Student: The target is a nucleotidyltransferase family protein from Pseudomonadota, possibly just one domain of it: MTIPQFTVDGILPPYIGDNAGGPQEGMSPYLAEPLDVVDQFGTSVRRCVILRDWLQHRAELRDIGILSGFQWLDGSFVEDKEPNDLDLVTFLFRPEGCQDAEPWNRWVGENISLLLREPVRARYKLDFFVVDMNGHPETIVDAARYWLGLFSHKRSTNQWKGMLKIRLDADDVPASELVAARLAAYEASQ
The starting design is a 64-residue minibinder: MSRRRYREILRNFLRTLREEYNLPIDEEEIEEYVEDLSEIYADSDVPFFEIFEELFEELYFGDD

Here is the predicted structure of the unmutated complex.
Amino acid sequence: MTIPQFTVDGILPPYIGDNAGGPQEGMSPYLAEPLDVVDQFGTSVRRCVILRDWLQHRAELRDIGILSGFQWLDGSFVEDKEPNDLDLVTFLFRPEGCQDAEPWNRWVGENISLLLREPVRARYKLDFFVVDMNGHPETIVDAARYWLGLFSHKRSTNQWKGMLKIRLDADDVPASELVAARLAAYEASQ
Amino acid sequence: MSRRRYREILRNFLRTLREEYNLPIDEEEIEEYVEDLSEIYADSDVPFFEIFEELFEELYFGDD
């Protein structure tokens, strides 16, 4: 699973090959490993700080019982320019014991610093959104349509662009080690 | 979900918000929010995520 290179327009291509009707693995969102993301996008101090925040937030989600699902990595972070943050849509499954609405909503209210957009933005360079994968299937489809529609185009030009898909159960350790190594190298060069 | 359970969820959220963000709201103010929010939303389809986001923004950032 490889992330394609930027086009001359500084975006990920929306698909690989001659046309949009090709194999699904050749179409955005591109499934990748966290290490691939750090390798290709960890190219500046700012990007590495954002990636460190991303990986730390993923670890904290695991600590509170969010163990499965996937994320779409979107916005200007996946473009060829310096981003201010990382746009994330996280499709997650409710933790053990929270399958019903009452325990789920109580648990969310107890973990707002990791689950709500503004609390997360206050602590991390992330613009974080949740899709509840235990919700009604039609609602999930509508959310996917909304977020894909919103994030599938470069805002300034309306060009169709690619984005990334990263599993929540992926191994973050190699990615975390690479981010730390790159930040240490940047510090040493000061 | 019952009105009592609805209020318990809101109360739990507000207590968590007070503790983790050191907001100067006491139990009387919490109960006022719980009563007001329950009256507006308990019979609605508005998700708790949306209520929590709006309330956090109001209390933490001081939005009106």
Where do they meet?

Tutor: Mostly along a helical stretch of the target from Ala101 to Pro119, together with Leu116 in a loop and Val130 on a strand. Nonpolar side chains such as Val108, Ile112 and Leu115 lie among charged ones such as Glu102, Arg106 and Glu118. The binder faces this surface with its first and third helices. All the structures here are computed rather than measured, as is every verdict on whether a change helps, hurts or preserves binding.

Student: Does Thr16Glu enhance binding to the target?

Tutor: No, it is predicted to reduce binding. Thr16, in the binder's first helix, rests against the target's Glu110, and with glutamate there the complex has no reliable placement. Repulsion between two neighboring acids is a plausible cause. The starting sequence remains the working design.

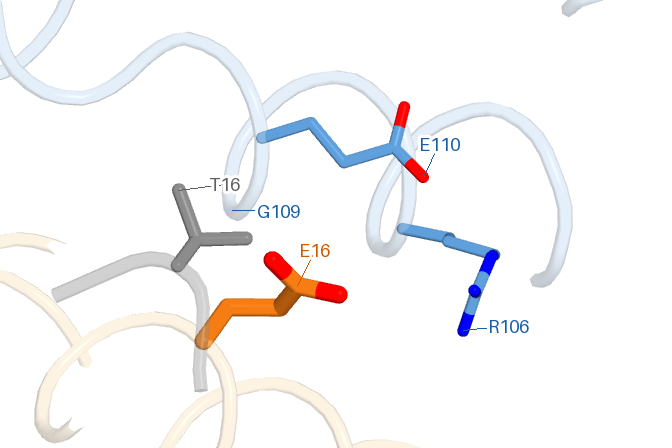
Thr16Glu near the target's Arg106, Gly109 and Glu110, with the old side chain gray, the new one orange and target residues blue. Only one of the repeated predictions is pictured each time, with dashes for its possible hydrogen bonds; some don't hold up in repeat predictions, and the text doesn't count them.

Student: Does Tyr21His leave affinity intact?

Tutor: No, predicted affinity drops. The binder's Tyr21, also in the first helix, leans on the target's Ile112. The variant has no dependable binding mode, so I can only infer that a smaller, more polar ring covers that isoleucine less well. Tyrosine stays.

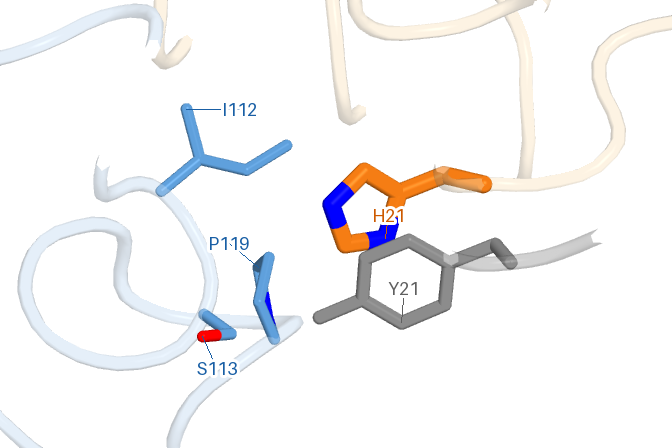
Tyr21His beside the target's Ile112, Ser113 and Pro119.

Student: Is Phe48Arg something I'd regret ordering, binding-wise?

Tutor: Probably; predicted binding gets much worse. Phe48, in the binder's third helix, lies against the target's Asn105, whereas the arginine variant finds no convincing position on the target. A charge may be hard to accommodate in that spot, or the binder's own helices may need a nonpolar residue there. The change is dropped.

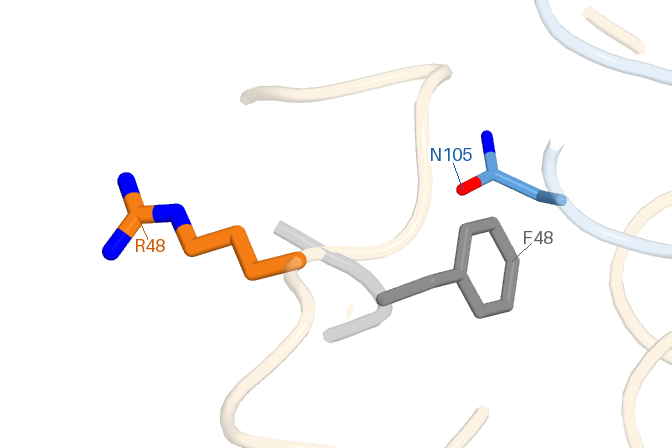
Phe48Arg near the target's Asn105, with the variant overlaid on the earlier design's pose.

Student: Is Ile9Met a stronger or weaker binder than the working design?

Tutor: Much weaker, by prediction. Ile9 reaches from the binder's first helix to the target's Glu102 and Asn105, and with methionine the docking becomes uncertain. Both residues are nonpolar, which suggests that shape matters and a compact, branched side chain fits best. Isoleucine stays.

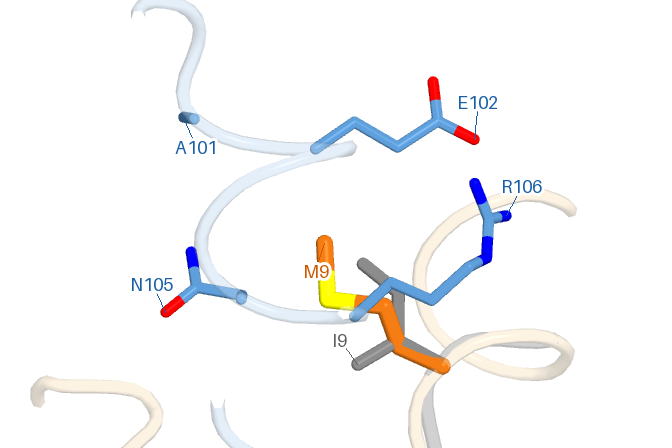
Ile9Met overlaid on the earlier design's pose, near the target's Ala101, Glu102, Asn105 and Arg106.

Student: How does Glu8Arg/Leu17Lys fare against the working design?

Tutor: It is predicted to fare far worse. In the binder's first helix, Glu8 forms a salt bridge with the target's Arg106, though it also sits near the target's Glu102, while Leu17 only grazes the target's Ile112. The variant yields no trustworthy complex. Arg8 might repel Arg106, and Lys17 might disturb nonpolar packing, but this round can't separate the two. Neither is kept.

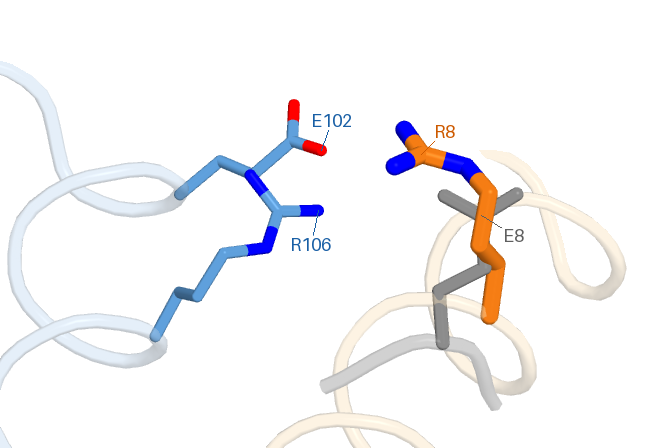
Glu8Arg overlaid on the earlier design's pose, with the target's Glu102 and Arg106.

Student: Evaluate Glu53Val: better binder, worse binder, or equivalent?

Tutor: A far worse binder in the predictions. Glu53, in the binder's third helix, touches the target's Leu116 and Arg117 and hydrogen-bonds to the backbone of Arg117. The valine variant has no well-defined placement. Valine can't make that bond, and its branching close to the backbone may suit this helical position poorly. Glutamate stays.

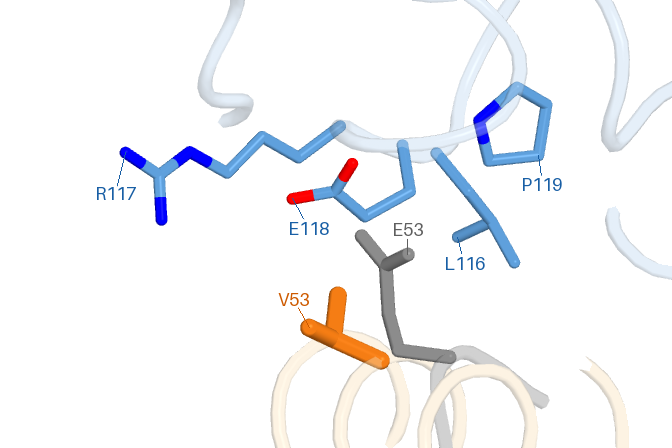
Glu53Val near the target's Leu116, Arg117, Glu118 and Pro119.

Student: Would Phe56Tyr enhance binding?

Tutor: No, modelled binding falls. The binder's Phe56, further along the third helix, nestles against the target's Ile112, Glu118 and Pro119. Tyrosine adds only a hydroxyl, yet the complex can no longer be placed with confidence. Perhaps that group lacks room or a hydrogen-bond partner. The working design is still the starting one.

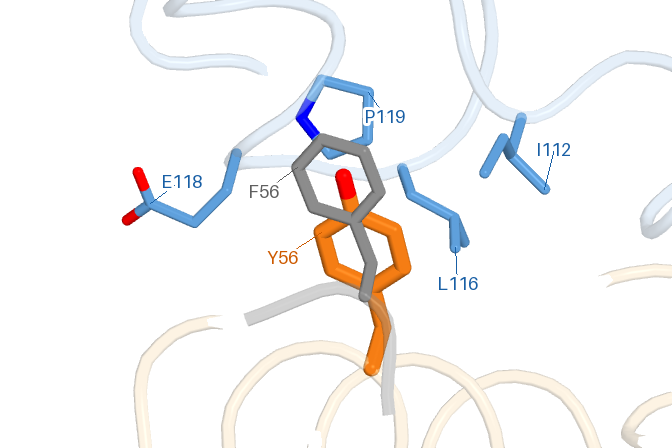
Phe56Tyr among the target's Ile112, Leu116, Glu118 and Pro119.

Student: Does Phe48Met/Phe49Met leave affinity intact?

Tutor: No, predicted affinity actually increases, and by a lot. The binder's Met48 meets the target's Asn105, as the phenylalanine does. Next to it, Met49 keeps the hydrophobic patch of the target's Val108, Leu115, Leu116 and Val130, but gives up Phe49's contact with Trp104. Elsewhere, the binder's Phe13 trades the target's Gly109 for Leu116, and the binder's Asn12 loses its hold on the target's Glu110, hydrogen bond included.

Flexible methionines may let the helices settle more comfortably than rigid rings do, though this round can't say which one matters. Both enter the working design.

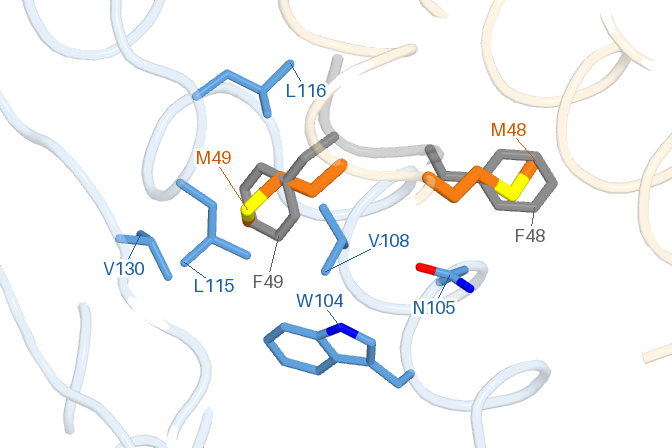
Phe48Met/Phe49Met with the target's Trp104, Asn105, Val108, Leu115, Leu116 and Val130.

Student: Would I regret ordering Arg5Glu?

Tutor: No, it is expected to improve binding. Arg5, in the binder's first helix, makes a salt bridge with the target's Glu102 but sits close to the target's Arg106. Glu5 still touches Glu102, now as a like charge. Meanwhile, the binder's Met1 gains contact with the target's Asn105, and the binder's Glu8 no longer crowds Glu102.

Those shifts, with the relief of repulsion from Arg106, may outweigh the lost salt bridge, although the contacts don't settle it. Glu5 is carried forward.

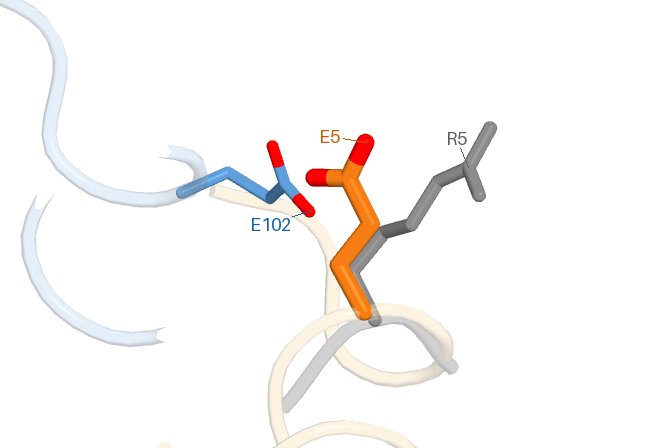
Arg5Glu beside the target's Glu102.

Student: Is Met1Ile stronger or weaker than the working design?

Tutor: It is predicted to be weaker. Met1, on the loop that begins the binder, spans the target's Ala101, Glu102 and Asn105. Isoleucine keeps Ala101 and Glu102 but misses Asn105, and the binder's Phe13 loses the target's Leu116. Methionine's longer reach seems useful, so it stays.

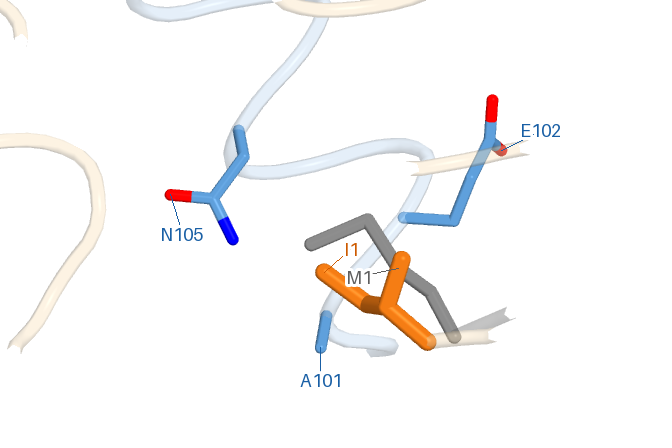
Met1Ile with the target's Ala101, Glu102 and Asn105.

Student: How does the reversal Met49Phe fare?

Tutor: About equally, as computed. In this comparison the binder's Met49 contacts the target's Val108, Leu116 and Val130, and phenylalanine adds Leu115 with no clear benefit. The patch apparently accepts either hydrophobic side chain. That points to Met48 as the main source of the earlier double change's gain, although position 5 has changed since then. Met49 remains.

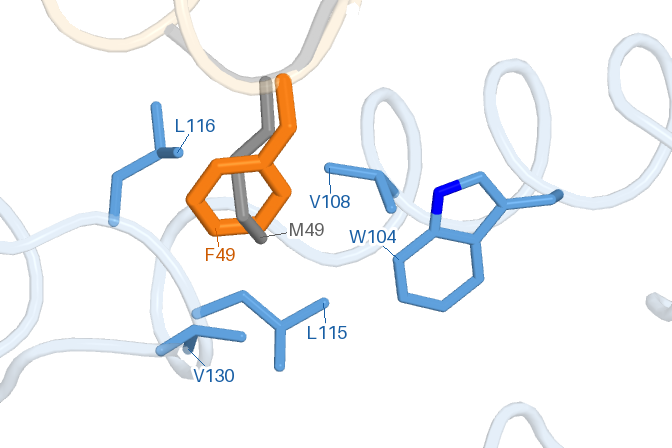
Met49Phe near the target's Trp104, Val108, Leu115, Leu116 and Val130.

Student: And Glu53Tyr: better, worse or equivalent?

Tutor: Far worse, according to the prediction. The binder's Tyr53 still touches the target's Arg117, but it loses both the hydrogen bond to that residue's backbone and the contact with Leu116. As with valine, the side chain may simply be a poor shape for a spot that suits a slender, flexible glutamate. The change is discarded.

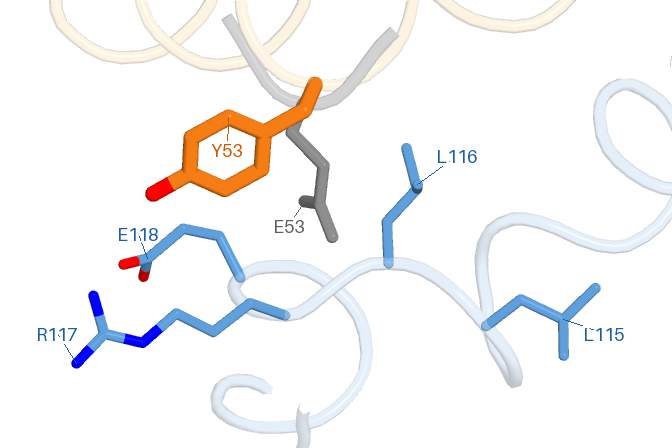
Glu53Tyr beside the target's Leu115, Leu116, Arg117 and Glu118.

Student: Does Met1Ile/Glu53Gly enhance binding?

Tutor: No, it lowers predicted binding. The binder's Ile1 again misses the target's Asn105, and its Phe13 again loses Leu116. Gly53 only brushes the target's Leu116 and lacks the hydrogen bond to Arg117, while the binder's Met49 picks up the target's Trp104.

Met1Ile is already unfavorable alone, so glycine's share is unclear. Still, the drop is milder than with valine or tyrosine at 53, suggesting that those two suffer from poor fit as well as the missing bond. Neither change is kept.

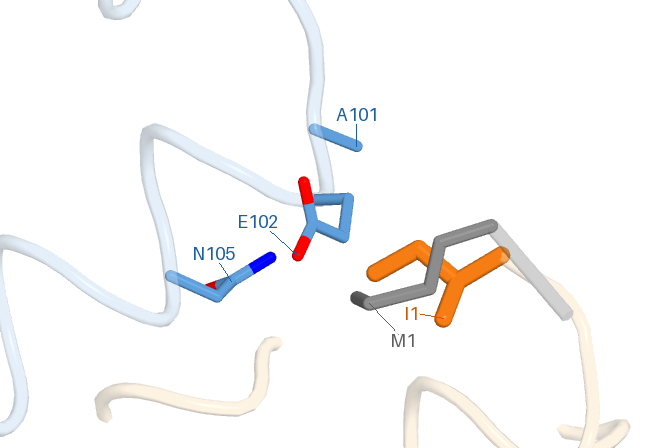
Met1Ile near the target's Ala101, Glu102 and Asn105.

Student: Does Leu23Val leave affinity intact?

Tutor: No, computed affinity actually rises. Position 23 is in a binder loop, and neither leucine nor valine makes a lasting contact with the target, so the interface doesn't explain the gain. An effect on the binder's own shape is possible, but that is a guess. Val23 joins the working design.

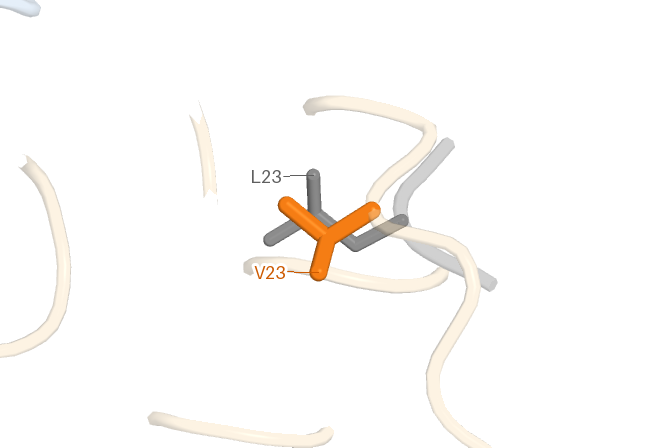
Leu23Val, with no target residue near enough to be drawn.

Student: Is Ile9Phe/Met49Phe an order I'd regret?

Tutor: Probably; predicted binding is much worse. The binder's Phe9 touches the target's Glu102, Asn105 and Arg106, just as Ile9 now does, and Phe49 covers the same hydrophobic patch as Met49. However, the binder's Met1 loses the target's Ala101, Glu102 and Asn105 altogether.

Since Met49Phe alone is about neutral in the earlier round, Phe9 is the likelier cause, perhaps because its ring displaces the start of the binder. That would agree with Ile9Met in favoring a compact residue at 9. The working design stands.

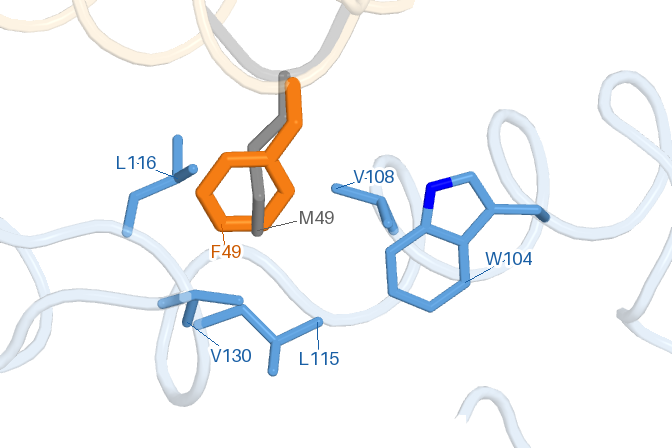
Met49Phe with the target's Trp104, Val108, Leu115, Leu116 and Val130.

Student: Which design is best overall?

Tutor: The one carrying Arg5Glu/Leu23Val/Phe48Met/Phe49Met. It is predicted to bind far better than the starting design, with a confidently modelled interface.
Its sequence is: MSRREYREILRNFLRTLREEYNVPIDEEEIEEYVEDLSEIYADSDVPMMEIFEELFEELYFGDD

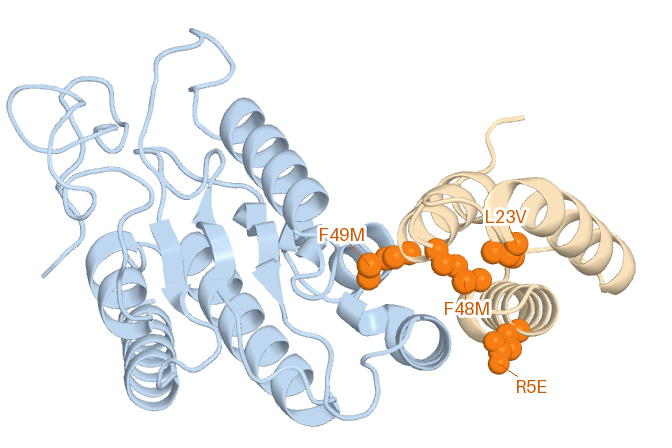
The whole final complex, with the target pale blue, the binder pale orange and the side chains that differ from the start shown as orange spheres.

Student: So what does this target want from a binder?

Tutor: The predictions favor nonpolar coverage of the target's Val108, Ile112, Leu115, Leu116 and Val130. The binder supplies it with methionine or phenylalanine at 49 and aromatic rings at 13, 21, 52 and 56, although 13 and 52 are never varied. Around the target's Asn105, they favor a flexible methionine at binder position 48, a compact isoleucine at 9 and a long-reaching methionine at 1.

Among the binder's polar residues, they favor Glu53 bonded to the backbone of the target's Arg117, and glutamate over arginine at 5. Glu8 pairs with the target's Arg106 and seems worth keeping, though it is never changed alone. Away from the interface, valine is preferred to leucine at 23.

On the binder, the predictions advise against arginine at 48, glutamate at 16, histidine at 21, tyrosine at 56, valine or tyrosine at 53, isoleucine at 1, and methionine or, probably, phenylalanine at 9.